The target was a cupin from Alphaproteobacteria, with this sequence: MKFKITRAKENKFESGLRGFFSYKNLGIEEATSGDFGANVIKAIEGKHANGEWHYHKLKFQMVFILKGSVEFEYKGEGTFTLNEGDVVYQPPEIHHREIKHSDDLELIEITSPAEFETISLSKNN

The starting binder was a miniprotein of 67 residues: NLTPEQEKIVRLARRAVLRLVYSRDAYEYLKELLAEMRANGITGELYEKVERKYREDKAWVEAEERQ

Predicted structure:
């Protein structure tokens, strides 16, 4: 692991071909050799998450809302709208889905490990 | 040695394998991603993983829409 500063003016959002979100890599995966990941995730105007139930195979996941809002549903906990400044800790393998988000949504996601599996769930489960 | 464009496609492919949740929209995205990978000469194990995810997503969509 090495000391690292990722400078905002040298770091850019990267979106997919027809991705739902764009990602700004904050350099933490490289600095920690994959032990931790950190990204700013930004909504693409007019695009929405697919809304399907899933979970992640990881040890730690935190989401901090920087701008806009997002509505998540968590199995066993309920449905919540998160606004600017809100933070959610998502326990390992908690089943969840996105209901909706604002066009201007920006959030920071911190995970351990940086790369993890996402498991899709059937609607009939 | 990969070009900057090829490196971007590899990053997108890895993210799709790890993060993408199955859906009709994801299925369409994976189809386009596979075409872009082929056009840029990105093959081998990563291509096979994306193709497997595409097939699994297609099967998931068909099962969900069959109701």
């Amino acid at each position: 692991m090495k000391f690292k500063i990722t400078r905002a003016k040298e770091n850019k959002f990267e979106s997919g071909l027809r991705g739902f979100f764009s990602y700004k890599n904050l350099g933490i995966e490289e600095a920690t050799s994959g032990d931790f990941g950190a990204n700013v995730i930004k909504a693409i105007e007019g695009k929405h998450a697919n809304g399907e139930w899933h979970y992640h195979k990881l040890k730690f996941q935190m989401v901090f809302i920087l701008k806009g809002s997002v509505e998540f549903e968590y199995k066993g906990e309920g449905t919540f709208t998160l606004n600017e400044g809100d933070v959610v800790y998502q326990p390992p393998e908690i089943h969840h889905r996105e209901i909706k988000h604002s066009d201007d949504l920006e959030l920071i996601e911190i995970t351990s490990p940086a790369e993890f599996e996402t498991i899709s769930l059937s609607k009939n489960n | 040695n990969l070009t900057p464009e090829q490196e971007k496609i590899v990053r997108l492919a890895r993210r799709a394998v790890l993060r993408l949740v199955y859906s009709r929209d994801a299925y369409e995205y994976l189809k386009e991603l596979l075409a872009e990978m082929r056009a840029n000469g990105i093959t081998g194990e990563l291509y096979e993983k994306v193709e497997r995810k595409y097939r699994e997503d297609k099967a998931w969509v068909e099962a969900e829409e069959r109701q």

The site combined acidic side chains (target Glu14, Glu52, Glu109, Glu115 and Glu117) with nonpolar and aromatic ones (target Leu17, Phe20, Phe21, Tyr23 and Phe116). The binder met it with three helices. The first presented several arginines and a leucine, the loop after it lay against target Asn50, His54 and Ser120, the second covered the target loop around Leu17 and Arg18, and the third reached target Glu52 and Lys123. All structures and changes in binding described here were computed by a model that judged predicted interfaces, and none was measured.

Trial 1 combined R14E, D25S and E32D. Binder Arg14 had formed a salt bridge with target Glu115, binder Asp25 had rested on target Phe20, and binder Glu32 had paired with target Arg18. The set was predicted to destabilize the complex, and the starting design was retained. The variant could not be placed reliably, so its contacts were unknown. Putting an acid opposite target Glu115 may have turned attraction into repulsion, but the two shortened side chains could also have contributed.

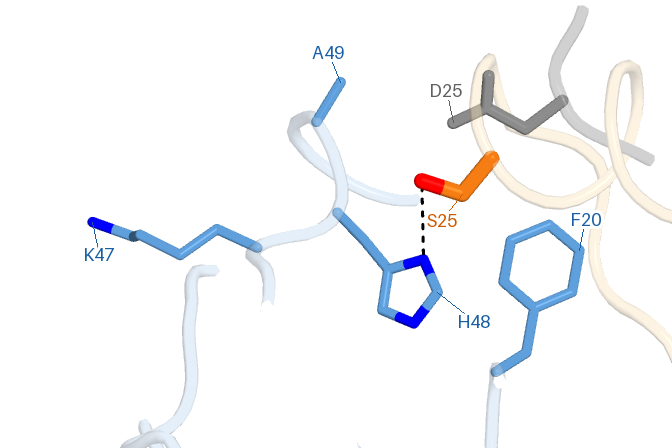
Binder mutation D25S, with the old side chain in gray, the new one in orange, and target Phe20, Lys47, His48 and Ala49 in blue. Dashes in these pictures mark polar contacts in a single prediction; the description keeps to bonds found in a majority of the models.

Trial 2 made the single mutation E36R in the second helix, where the glutamate had lain against target Leu17. The result was a predicted loss, with no dependable structure to explain it. One possibility was that a positive charge sat poorly near a target loop that already carried Arg18.

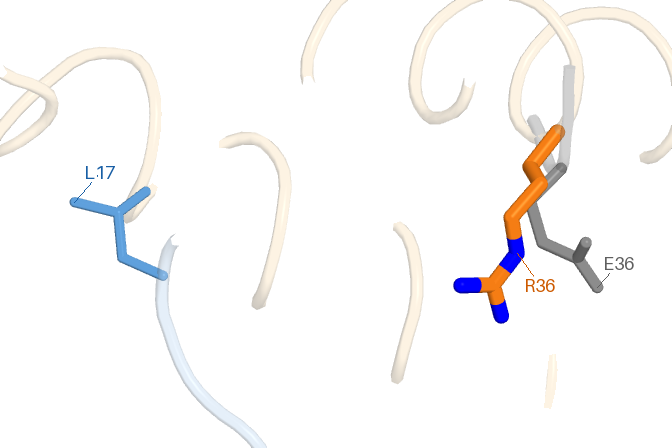
Binder mutation E36R beside target Leu17.

In trial 3, R15E replaced a first-helix arginine that had leaned on the ring of target Tyr23. This was computed to be unfavorable, and the binding geometry was left uncertain. Arginine's flat, positive end generally suits an aromatic ring, whereas glutamate would have offered less to the ring and might have been repelled by nearby target Glu14.

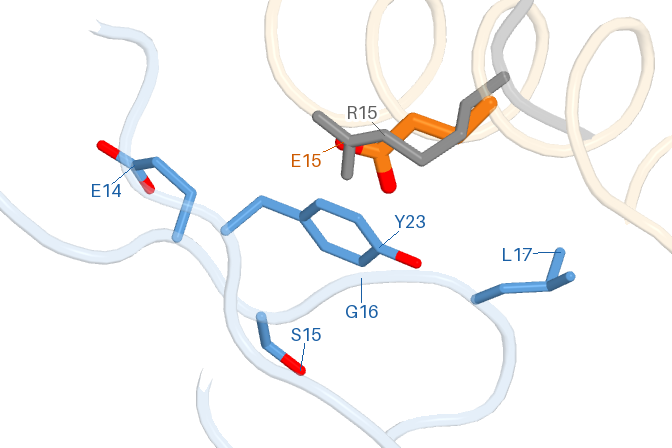
Binder mutation R15E with target Tyr23 and the stretch from Glu14 to Leu17.

Trial 4 brought together K8Q, L18R and W60F. Binder Lys8 had touched target Glu14, and binder Trp60 had touched target Glu52. Binder Leu18 had nestled against target Glu115 and Phe116 while its backbone hydrogen-bonded to target Thr118. The combination was predicted to be harmful and yielded no trustworthy arrangement of the two proteins. A charged group may have been costly in the space the leucine had filled, although its effect could not be separated from those of the other mutations.

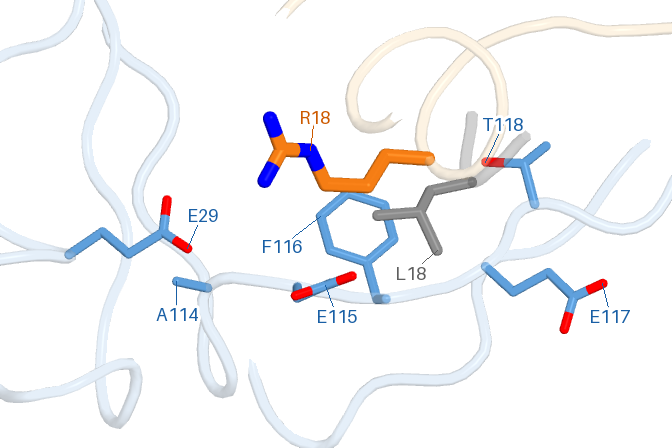
Binder mutation L18R with target Glu29 and the stretch from Ala114 to Thr118.

Trial 5 introduced R15P, S23N and K53R. Binder Arg15 had contacted target Tyr23, binder Ser23 had hydrogen-bonded to target Asn50, and binder Lys53 had only grazed target Thr118. A large predicted loss followed, and the new contacts could not be established. Proline was the likeliest suspect, since it lacks the amide hydrogen that a helix needs, but it was not tested alone.

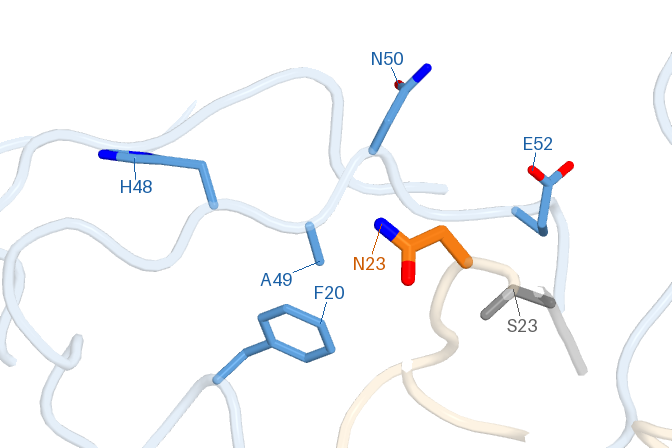
Binder mutation S23N near target Phe20, His48, Ala49, Asn50 and Glu52.

The mutations of trial 6 were D25N, A26V and E64F. Binder Asp25 had met target Phe20, binder Ala26 had brushed the same residue, and binder Glu64 had lain against target Lys123. Together they were predicted to destabilize the complex strongly, so the starting sequence remained the best design so far. Without a reliable model of the variant, crowding by valine and the removal of two negative charges were only candidate explanations.

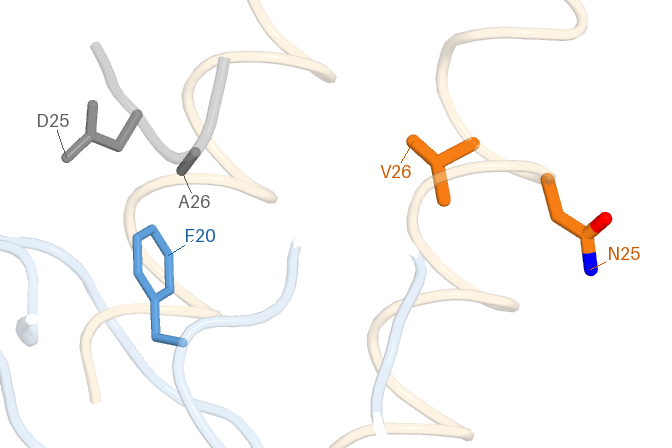
Binder mutations D25N and A26V beside target Phe20, with the variant overlaid on the earlier design's pose.

Trial 7 combined L12D, L18M and D25E. Binder Leu12 had rested on target Gly16, binder Leu18 on target Glu115 and Phe116, and binder Asp25 on target Phe20. The set was predicted to be helpful, and all three mutations were carried forward. Asp12 now only skimmed target Gly16, while Glu25 stayed on target Phe20. Met18 kept the leucine's packing partners and a hydrogen bond to target Thr118, though not the backbone-to-backbone one.

Elsewhere, binder Arg15 gained a salt bridge with target Glu14, and binder Arg14 and Val17 settled against target Glu115 and Glu117, respectively. Binder Glu32, Glu36 and Glu64 lost packing contacts. A better seating of the first helix may have outweighed those losses, but this trial alone could not apportion the credit.

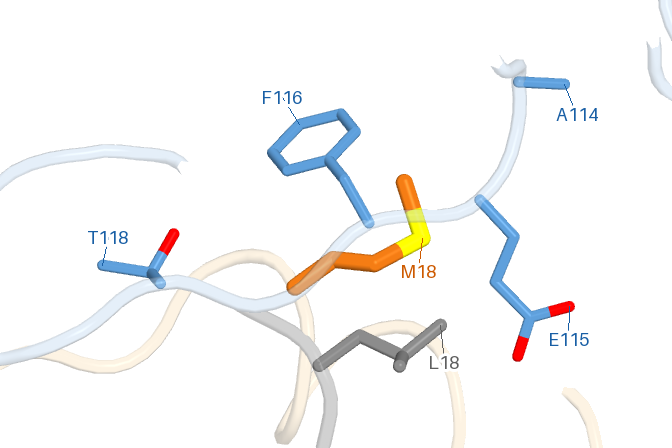
Binder mutation L18M with target Ala114, Glu115, Phe116 and Thr118.

Trial 8 applied K8R, V21L and Y22P to this new design. Binder Lys8 had no persistent partner at this stage. In the binder's loop, Val21 had touched target Glu52 and His54, and Tyr22 had lain on target Ser120, with its backbone hydrogen-bonded to target Asn50 and Ser120. The change was computed to be unfavorable and was dropped. Leu21 retained only target His54, and Pro22 touched target Ser120 without either hydrogen bond. Binder Leu20 gained contact with target Phe20, but binder Arg14 and Val17 lost packing, and Val17 also lost its backbone bond to target Thr118. Proline's missing amide hydrogen and restricted geometry plausibly disturbed the loop, though the larger residue beside it may have shared the blame.

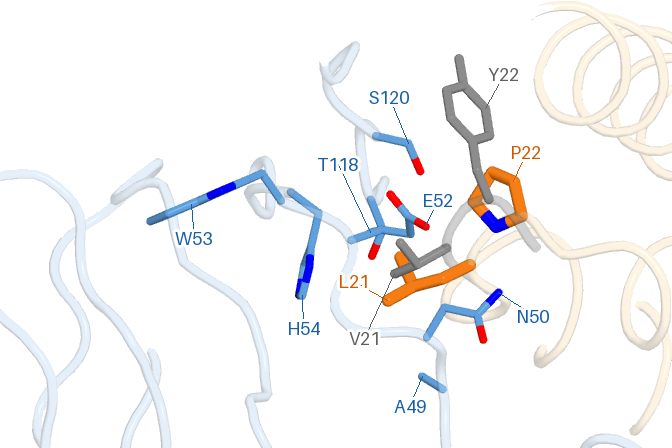
Binder mutations V21L and Y22P among target Asn50, Glu52, His54, Thr118 and Ser120.

Trial 9 tested L20N in the same loop, where the leucine had made only glancing contact with target Thr118 and Ser120. It was predicted to be very harmful. No reliable placement emerged, and the sparse original contacts did not explain so large an effect. The leucine may have supported the loop's shape or filled a sheltered space in which a polar amide would have lacked partners.

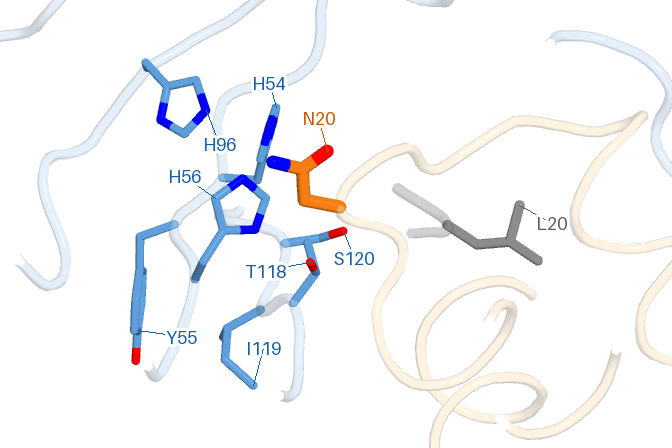
Binder mutation L20N, overlaid on the earlier design's pose, near target His54, His56, Thr118 and Ser120.

In trial 10, D57F replaced a third-helix aspartate that had no lasting contact with the target. This gave a predicted gain and became part of the best design so far. Phe57 itself merely brushed target Ser120. However, binder Lys53 took over from binder Arg52 as the salt-bridge partner of target Glu117, and binder Lys8 hydrogen-bonded to the backbone of target Ser15, while binder Arg14 and Val17 lost packing. The benefit was probably indirect, arising from an adjustment of the third helix or from having less negative charge near an acidic surface.

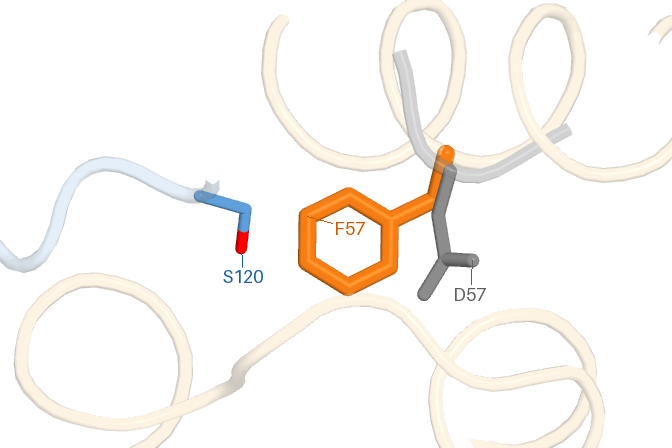
Binder mutation D57F beside target Ser120.

Trial 11 made M18L, restoring the original residue where methionine had contacted target Glu115 and Phe116 and bonded through its backbone to target Thr118. The reversion was predicted to destabilize the complex, so Met18 stayed. Leucine made the same local contacts, but binder Glu32 lost its salt bridge to target Arg18, and binder Lys53 lost its links to target Glu117 and Thr118. This comparison isolated a preference for methionine, whose flexible, unbranched chain may have let the rest of the binder settle more favorably.

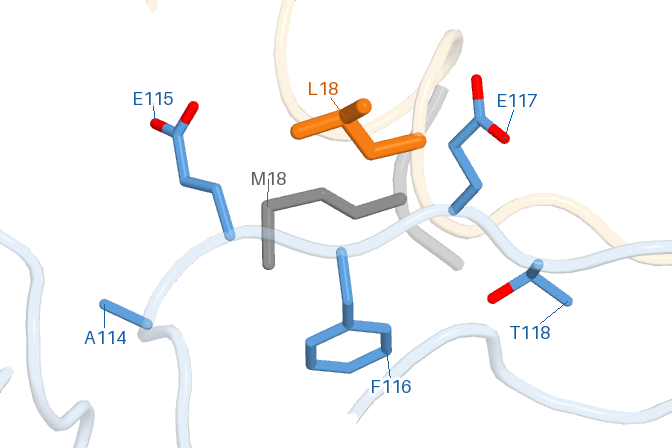
Binder mutation M18L alongside target residues Ala114 to Thr118.

Trial 12 examined Y22N. By then the binder's tyrosine lay against target Glu52, Ser120 and Leu121, and its backbone bonded to target Asn50 and Ser120. The mutation was computed to be strongly unfavorable. Asn22 preserved the hydrogen bonds but kept only target Ser120 as a packing partner. Binder Val17 regained contact with target Glu117, while binder Lys53 lost its salt bridge there. The backbone bonds were apparently insufficient without the broad surface of the ring.

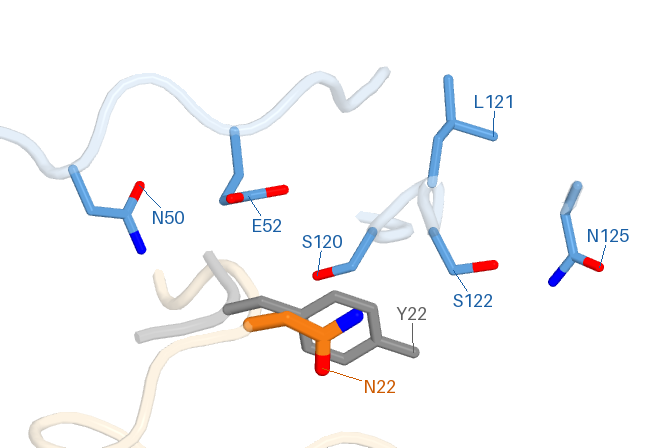
Binder mutation Y22N with target Asn50, Glu52, Ser120, Leu121, Ser122 and Asn125.

Trial 13 introduced R19S at the end of the first helix, where the arginine had touched target Tyr23 and formed a salt bridge with target Glu109. It was predicted to stabilize the complex and was carried forward. Ser19 gave up both interactions and met target Phe21, as did binder Arg15. Binder Arg11 and Arg14 gained packing against target Glu14 and Glu115, respectively, although binder Tyr29 lost contact with target Arg18. A small side chain probably allowed a closer fit, worth more than a salt bridge whose charged groups had to shed water to form it.

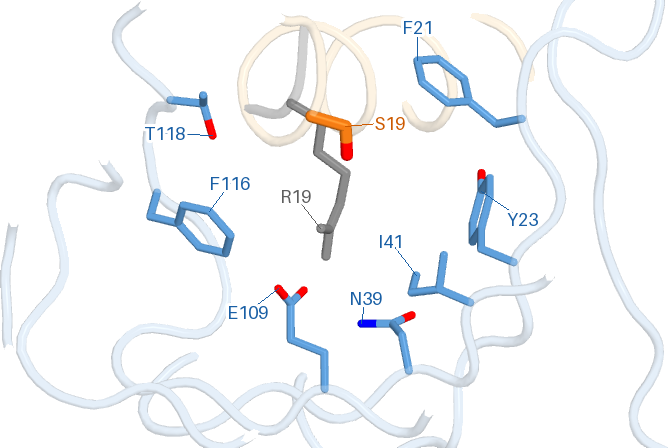
Binder mutation R19S among target Phe21, Tyr23, Asn39, Ile41, Glu109 and Phe116.

Trial 14 made Y22N in the design that now carried Ser19. Here the tyrosine had reached target Ser122 in addition to its earlier partners. The outcome was a large predicted loss. Asn22 again kept the backbone bonds, with its packing reduced to target Ser120. Binder Lys8 gained a salt bridge to target Glu14 and binder Arg15 and Leu20 met target Leu17, but binder Arg15 and Ser19 left target Phe21, and binder Arg11 lost packing. The same result in two backgrounds strengthened the inference that the ring mattered.

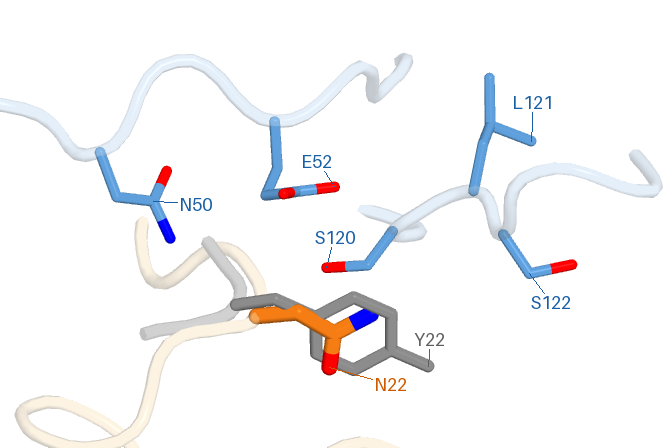
Binder mutation Y22N with target Asn50, Glu52 and Ser120 to Ser122.

In trial 15, K53E altered a lysine that had lain along target Glu117, formed a salt bridge with it and hydrogen-bonded to the backbone of target Thr118. The mutation was predicted to be very harmful. Glu53 found no stable partner, and binder Arg11, Arg14 and Arg15 lost packing contacts. A new contact between binder Arg15 and target Leu17, and a backbone bond between binder Met18 and target Thr118, did not compensate. Glutamate could not donate the lysine's hydrogen bond and was probably repelled by target Glu117.

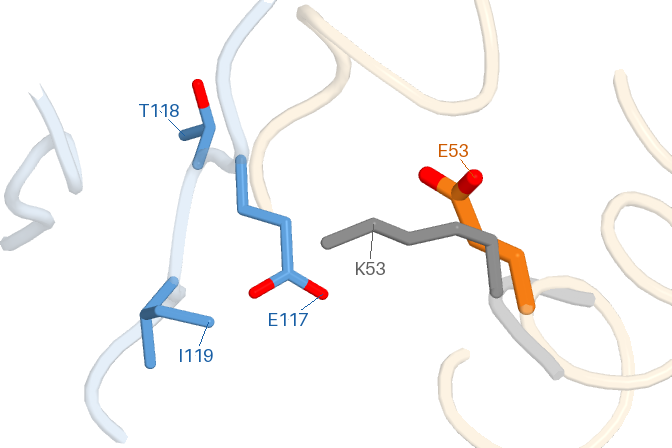
Binder mutation K53E near target Glu117, Thr118 and Ile119.

Trial 16 tested D12E, lengthening by one methylene group the binder side chain that had rested on target Gly16. This was computed to be unfavorable, and Asp12 was kept. Glu12 still touched target Gly16, but binder Lys8 lost its bond to target Ser15, and binder Arg11 and Arg14 lost packing. Since the charge was unchanged, the extra length probably fitted less well against this target loop.

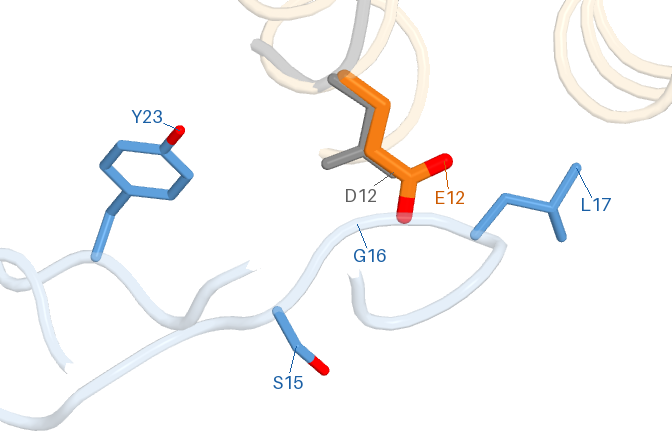
Binder mutation D12E with target Ser15, Gly16, Leu17 and Tyr23.

The best design overall came from trial 13. It carried L12D, L18M, R19S, D25E and D57F, and showed a large predicted gain over the start, with a confidently modelled interface.

Its sequence was: NLTPEQEKIVRDARRAVMSLVYSREAYEYLKELLAEMRANGITGELYEKVERKYREFKAWVEAEERQ

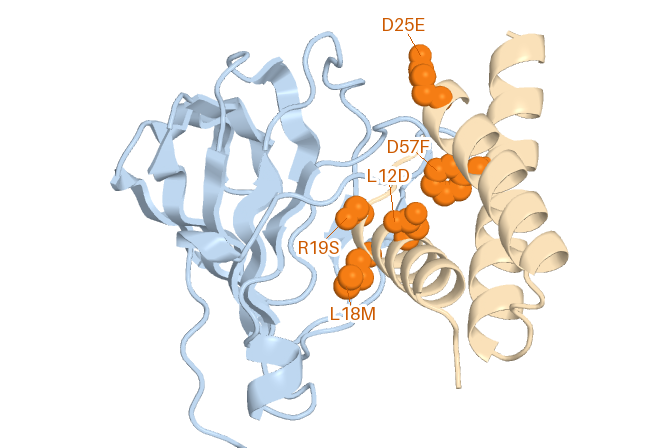
The whole final complex, with the target in pale blue, the binder in pale orange and the side chains that differ from the start as orange spheres.

The predictions favored a binder whose first helix and following loop fitted closely to this cupin, flanked by complementary charges. In the final model, binder Arg11, Arg14 and Lys53 paired with target Glu14, Glu115 and Glu117, and binder Glu32 with target Arg18. Binder Leu20 and Tyr29 covered target Phe20 and Phe21, while the binder's backbone bonded to target Asn50, Thr118 and Ser120.

Single mutations in the binder supported the shorter acid at position 12, arginine at 15, flexible methionine at 18, small serine at 19, nonpolar leucine at 20, aromatic tyrosine at 22, positive lysine at 53 and phenylalanine over aspartate at 57. Glu25 was favored only as part of a group. The predictions argued against acids at binder positions 15 and 53, arginine at 19 and 36, asparagine at 20 and 22 and, less certainly, proline wherever the backbone had to hold a helix or bond to the target.